Student: How does this minibinder sit on its target, a Gnk2-homologous domain-containing protein from Linum?

Target: MFAAGLSLCGRGVPQNPKTYFASVEKVLGELVHSTPGKDTFIDKAKSGKVSGAAACYTEKPATCKSCLQHTKARLERCKGSTSGGNFNEVCNMEFWRTGDN

Starting design: MSAAERILNALLNASKKMIENESSVEIGRVGPIVLIAEKDKDGKIKIKAINYPGGEVAIDITEKDADKILEKFVKGLEENLNLDVEVHH

A model of the two together, with the target as the first chain:
């Protein structure tokens, strides 16, 4: 459904990669739950040094949530990077170091 | 529909959610790289990835041969913009 996609990782390296990515997981996890509840199906979140954004192109909250859960798992490949993003036909989600964008 | 076609649709869907009557709109960022959808004079949508200073890659999402278009875009993202790119099938 949303298996085909494009994931991009930046080349920036956080000072403490494990702590940084724990914040990434928290931000993306918040977006998985909050974005399907927005009228726009768009949201942003922050935790520690990490910011993130998500958007869904479907008007079905369950489909949006499933897509963002799938996307969050896919972004694990960007562990060790300050930034990453994934695009598929149903949703996109990205994270970055706060202040870099 | 092929994986390449679906991925180009992903970029198109992101642009459609943000474009209304504007000639360009930001559809995402990865570090210093900005992803932009632009509407040309003929109404066609082009996707660009831009880094400061001056590096870029652009594709015309309406051209034929989705595999070739995606390959060009991925190569540019990797070589010109220094991104770690994965195409998911």

Tutor: Its strand carrying Asp84, Glu86 and His88 pairs with the target's backbone from Gly5 to Cys9, and both acids form salt bridges with target Arg77. Its first helix lies across target Ala4, Tyr57, Phe87 and Glu89, while binder Val30 rests against target Leu8. All structures and binding changes here are computed predictions, not observations. Each round makes replacements in the template, the best design so far.

Student: Any binding penalty from A3R+L83K?

Tutor: Yes, a large predicted penalty. Binder Ala3 grazes target Ala4, and binder Leu83 skims target Leu8 through Arg11. The variant cannot be placed reliably, so repulsion between its lysine and target Arg11 is only a guess.

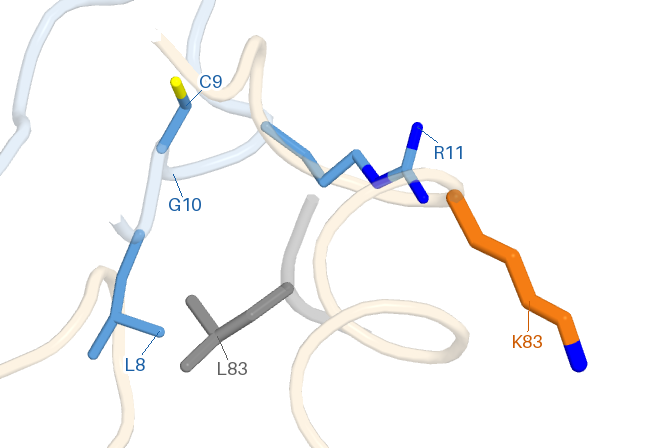
L83K overlaid on the template's pose near target Leu8 through Arg11, with the old side chain gray, the new orange and target residues blue. In every panel, a dashed line is a polar contact in that particular model; the description keeps to bonds found in a majority of the models.

Student: Is the binder improved by F73W+V85P+E86D?

Tutor: It appears not; predicted binding worsens sharply, with no dependable pose. In the template, Phe73 and Val85 cover target Leu6, and Glu86 meets target Arg77. Proline may distort the pairing strand, though nothing isolates it.

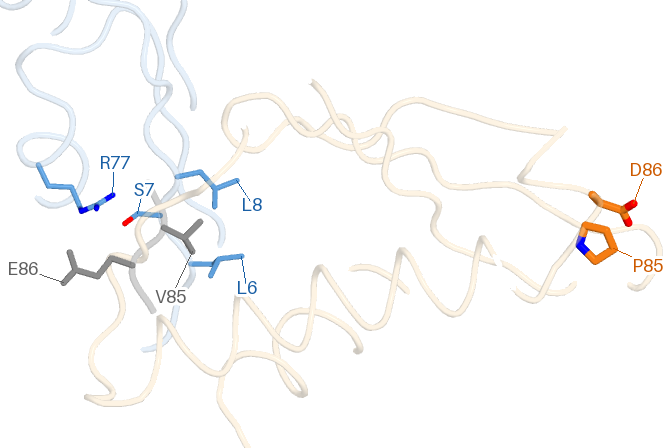
V85P+E86D overlaid on the template's pose near target Leu6, Ser7, Leu8 and Arg77.

Student: Is it true that R6Y+I7N+N13H would leave binding unaffected?

Tutor: No, modelled binding drops steeply. Target Glu89 loses its salt bridge to binder Arg6 and its hydrogen bonds to binder Asn9 and Asn13, while polar asparagine replaces isoleucine against target Gly5. Together these probably loosen the helix's hold.

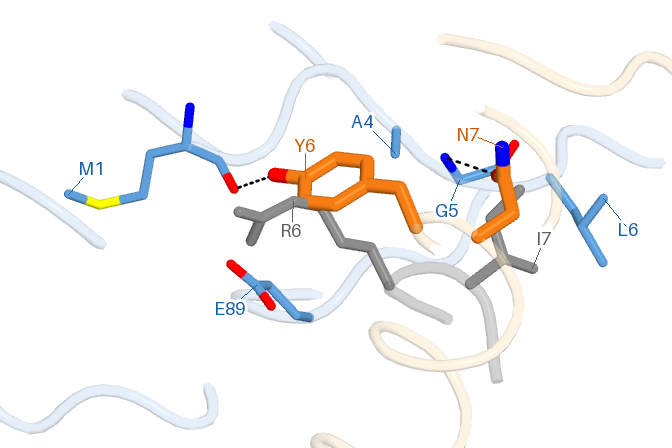
R6Y+I7N near target Ala4, Gly5 and Glu89.

Student: How's binding affected by A10I+N82L?

Tutor: Negatively, in the prediction. Binder Leu82 keeps the contacts with target Arg11. Binder Ile10 adds contact with target Ala4 and Glu89, but neighbouring Asn9 and Leu11 on the binder lose theirs, suggesting that bulk wedges the helix away.

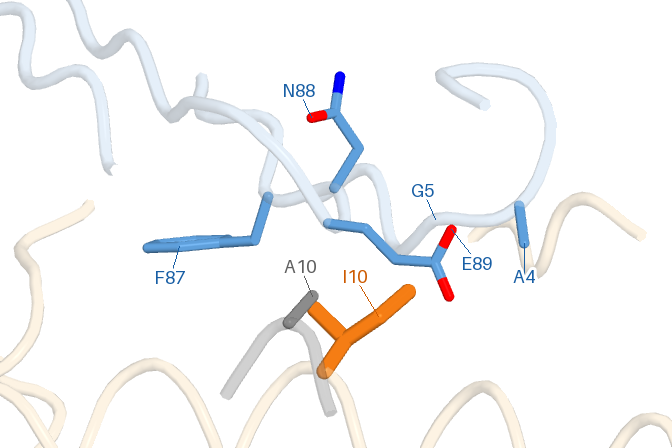
A10I near target Ala4, Phe87, Asn88 and Glu89.

Student: Any penalty from L83Y+E86Y+H88Q?

Tutor: Yes, a large computed one. Binder Tyr83 lies closer against target Leu8 through Gly10, but Tyr86 gives up the salt bridge to target Arg77, and Gln88 the hydrogen bond to target Ser7. Binder Asn9 also releases target Glu89. This round alone cannot apportion blame.

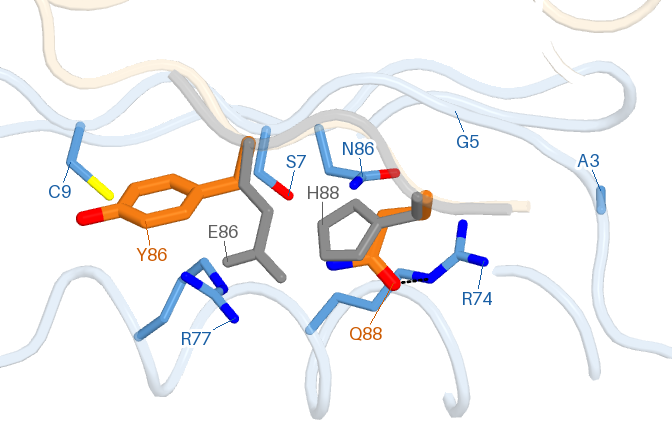
E86Y+H88Q near target Ser7, Arg74 and Arg77.

Student: Does K17N+V85F improve the binder?

Tutor: Apparently not; expected binding falls greatly, and no trustworthy pose emerges. Binder Lys17 hydrogen-bonds to the backbone of target Thr40 and Cys56, which asparagine may be too short to reach. Phenylalanine might also overfill valine's place against target Leu6 and Leu8.

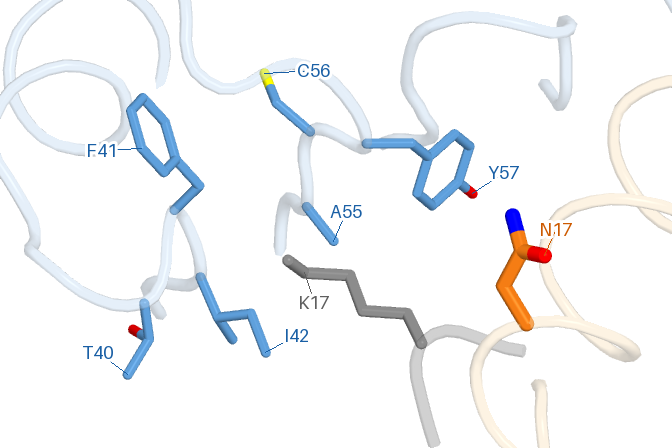
K17N overlaid on the template's pose near target Thr40, Ile42, Cys56 and Tyr57.

Student: Would R6K+N82D leave binding unaffected?

Tutor: Yes, essentially, by prediction. Binder Lys6 still touches target Glu89 but lacks the salt bridge, while binder Asp82 gains one with target Arg11. The changes may cancel.

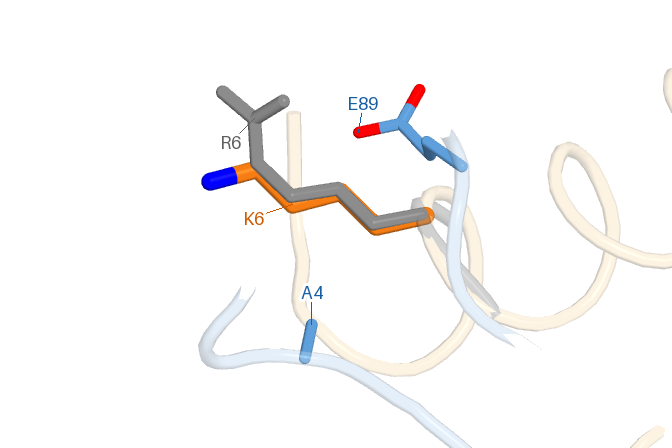
R6K near target Ala4 and Glu89.

Student: How's binding affected by L35M+F73L?

Tutor: It isn't, really, in the model. Binder Met35 takes over leucine's contact with target Phe87, and the smaller Leu73 only brushes target Leu6. Both positions seem to tolerate another hydrophobic residue.

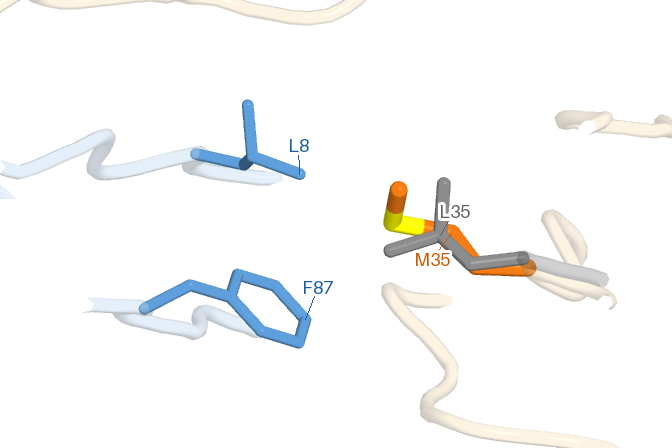
L35M near target Leu8 and Phe87.

Student: Any penalty from N13V+G28Q+G31A?

Tutor: None predicted, and no bonus either. Binder Gln28 adds hydrogen bonds to target Asn86, Asn92 and Met93, and Ala31 reaches target Asp100, but Val13 drops the bond to target Glu89's backbone. New polar contacts may merely repay the cost of displacing water.

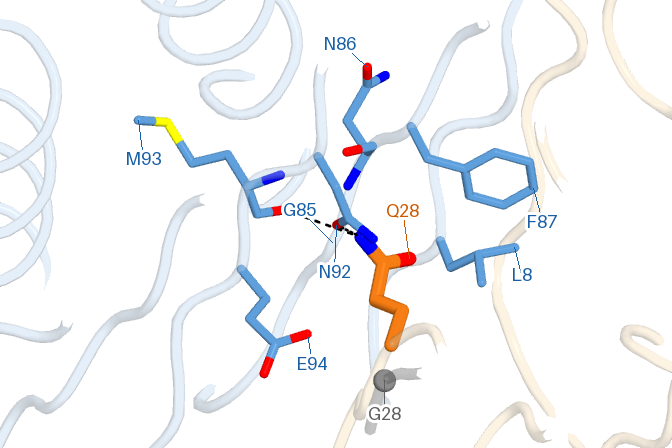
G28Q near target Asn86, Asn92, Met93 and Glu94.

Student: Is the binder improved by L83M+E86Y+H88Q?

Tutor: It appears not; computed binding hardly changes. The salt bridge from position 86 goes again, but binder Met83 nestles against target Leu8 through Gly10, and Gln88 bonds to target Ser7. Only position 83 differs from L83Y+E86Y+H88Q, so flexible methionine apparently fits where tyrosine's ring does not.

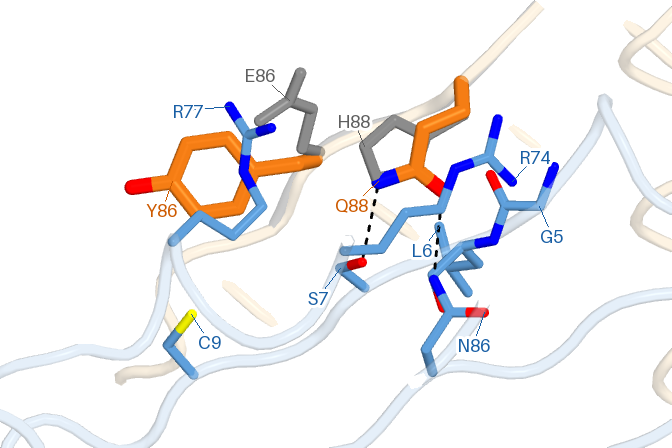
E86Y+H88Q near target Ser7, Arg74, Arg77 and Asn86.

Student: Is it true that L77W+E86Q would leave binding unaffected?

Tutor: No, predicted binding drops sharply. Binder Trp77 presses against target Leu6 and Leu8, which leucine only skims, and Gln86 loses the salt bridge to target Arg77. The previous round tolerates losing that bridge, so crowding by tryptophan seems likelier.

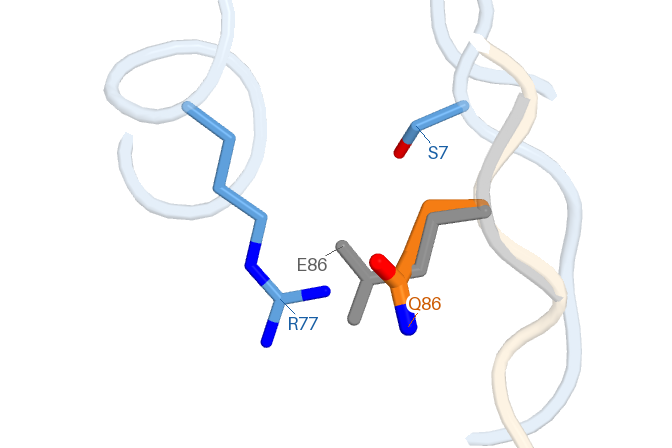
E86Q near target Ser7 and Arg77.

Student: How's binding affected by M18K+V30I?

Tutor: Positively, the model predicts, and this becomes the template. Binder Ile30 keeps target Leu8 and Cys9 and trades target Ser83 for Gly84, perhaps filling the space better with its extra carbon. Binder position 18 has no lasting target contact either way, but neither replacement is tested alone.

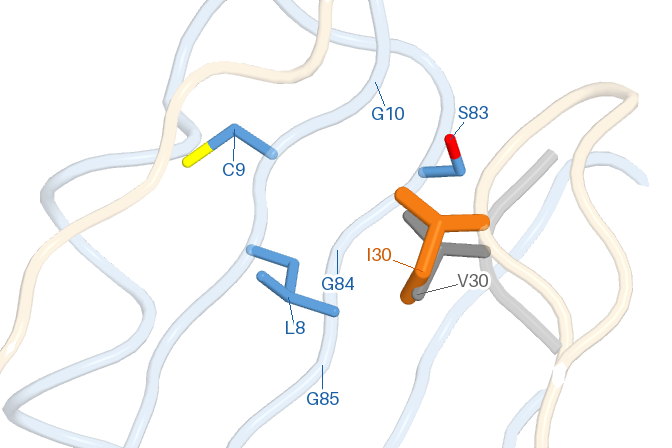
V30I near target Leu8, Cys9, Ser83 and Gly84.

Student: Any penalty from L77A+H88R?

Tutor: Yes, a heavy predicted one. Binder Arg88 loses histidine's hydrogen bond to target Ser7 and brings positive charge beside target Arg74, which probably repels it. Binder Ala77 also forfeits leucine's light touch on target Leu6 and Leu8.

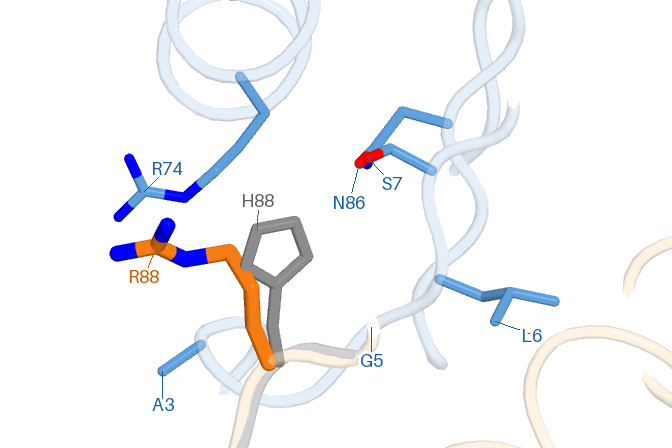
H88R near target Gly5, Ser7 and Arg74.

Student: Does A3V+L35F improve the binder?

Tutor: It seems not; modelled binding stays level. Binder Val3, like alanine, hardly reaches target Ala4. Binder position 35 moves from target Phe87 to Leu8, plausibly an even hydrophobic trade.

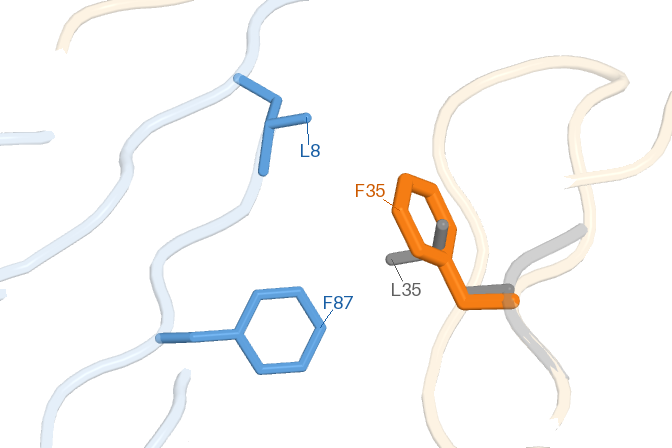
L35F near target Leu8 and Phe87.

Student: Would R29K+L77M leave binding unaffected?

Tutor: Yes, essentially, as computed. Binder Lys29 stays against target Asn101 and bonds through its backbone to target Glu94, while Met77 settles onto target Leu8. Both preserve the original chemistry, which may explain the tie.

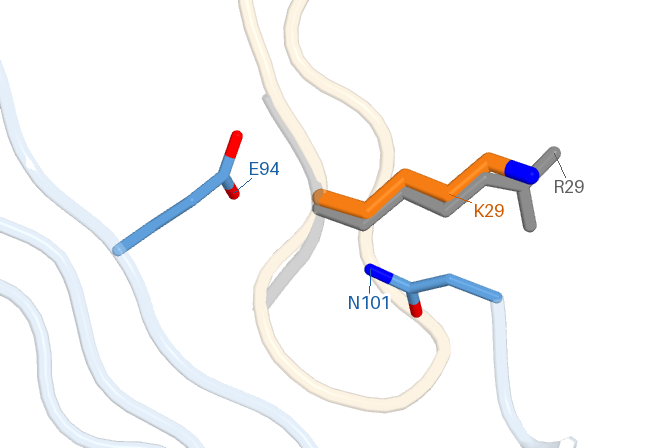
R29K near target Glu94 and Asn101.

Student: How's binding affected by V25A+L35F+N82G?

Tutor: Positively, by prediction, so all three join the template. Binder position 25 still makes no stable target contact. Binder Phe35 leaves target Phe87, which binder Ile27 now meets, and Gly82 swaps packing against target Arg11 for a backbone hydrogen bond. Since L35F brings no gain alongside A3V, the smaller residues may help by making room or relaxing the loop, though the contacts don't settle it.

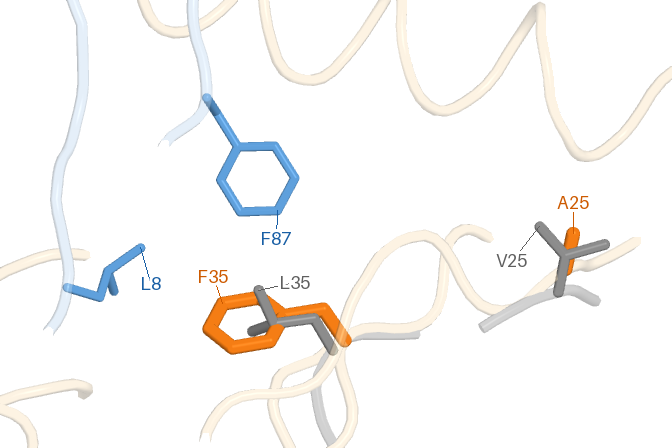
V25A+L35F with target Leu8 and Phe87.

Student: Any penalty from E86S+H88A?

Tutor: None expected, and no bonus. The binder loses Glu86's salt bridge to target Arg77 and His88's hydrogen bonds to target Ser7 and Arg74. Backbone pairing survives at both positions, suggesting that it matters more than these side chains.

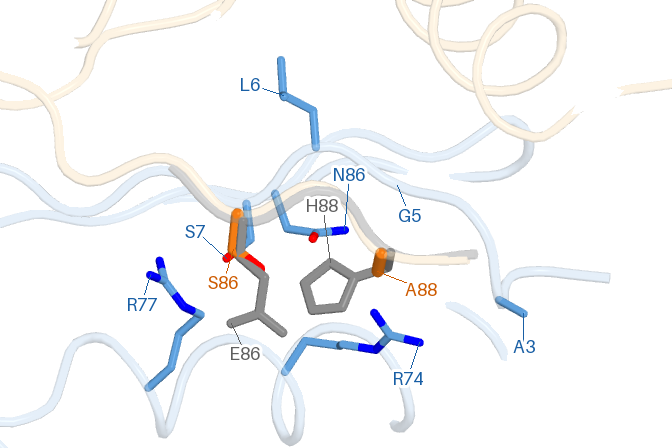
E86S+H88A near target Gly5, Ser7, Arg74 and Arg77.

Student: Is the binder improved by A14I+K17H+I30F?

Tutor: It appears not; predicted binding worsens greatly. Binder Ile14 sits more firmly than alanine against target Tyr57, Phe87 and Asn92, but His17 loses lysine's bonds to target Thr40 and Cys56. Binder Phe30 keeps isoleucine's partners, while neighbouring Gly31 loses its bond to target Ser83. Lost anchoring and crowding could both contribute.

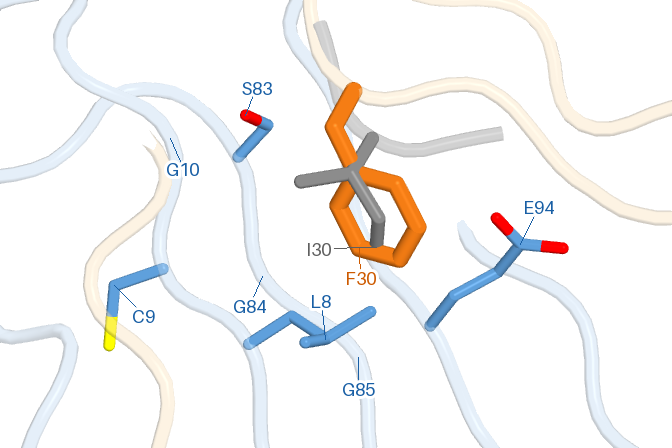
I30F near target Leu8, Ser83, Gly84 and Gly85.

Student: Is it true that H88E+H89Q would leave binding unaffected?

Tutor: Yes, essentially, in the model. Binder Glu88 keeps its backbone pairing and gains a salt bridge with target Arg74, but loses the hydrogen bond to target Ser7, perhaps an even exchange. Binder position 89 stays peripheral.

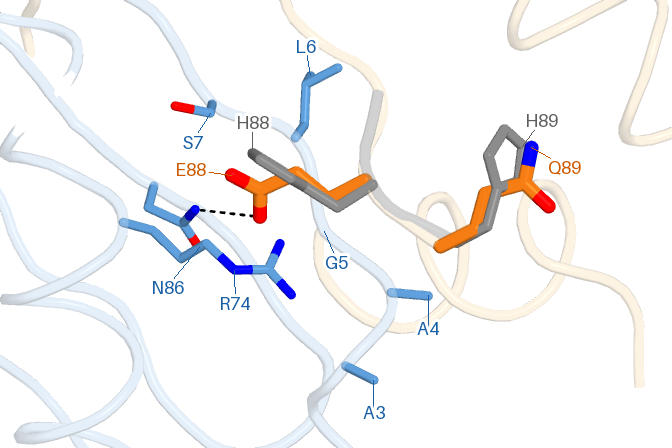
H88E+H89Q near target Gly5, Ser7, Arg74 and Asn86.

Student: Which design comes out best?

Tutor: The template carrying M18K+V25A+V30I+L35F+N82G, which has a confidently modelled interface and is predicted to bind far better than the start.

Final design: MSAAERILNALLNASKKKIENESSAEIGRIGPIVFIAEKDKDGKIKIKAINYPGGEVAIDITEKDADKILEKFVKGLEENLGLDVEVHH

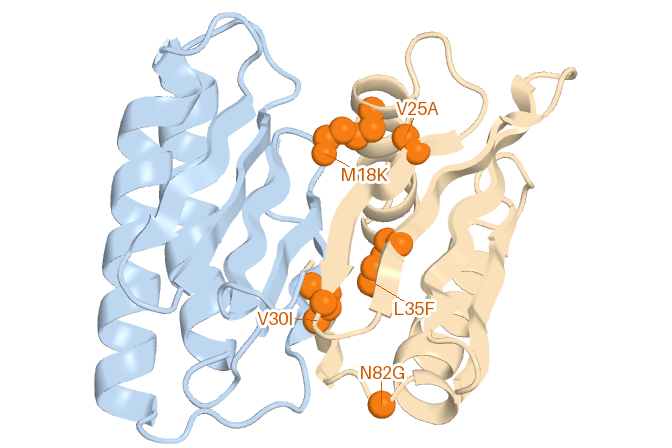
The final complex, with the target pale blue, the binder pale orange and side chains that differ from the start as orange spheres.

Student: So what does this target want from a binder?

Tutor: The predictions favor a strand whose positions 84, 86 and 88 pair with the backbone of target Cys9, Ser7 and Gly5. Binder Asp84, never varied, complements target Arg77, while positions 86 and 88 accept several acidic or neutral side chains.

They also favor moderately sized hydrophobic residues over target Leu6 and Leu8: in the binder, Ile30, Val85, and leucine or methionine at 77 and 83. Along the binder's helix, the best design keeps alanine at 10 and 14, Ile7 against target Gly5, Arg6 and Asn9 at target Glu89, and Lys17 reaching the target's backbone. Its Lys18 and Ile30 are supported only as a pair, and Ala25, Phe35 and Gly82 only as a group.

The predictions disfavor tyrosine at binder position 83. Judging from combined replacements, they also argue against proline or phenylalanine at 85, tryptophan at 77, extra bulk at 10 and 14, phenylalanine at 30, losing Lys17, and positive charge beside target Arg11 or Arg74.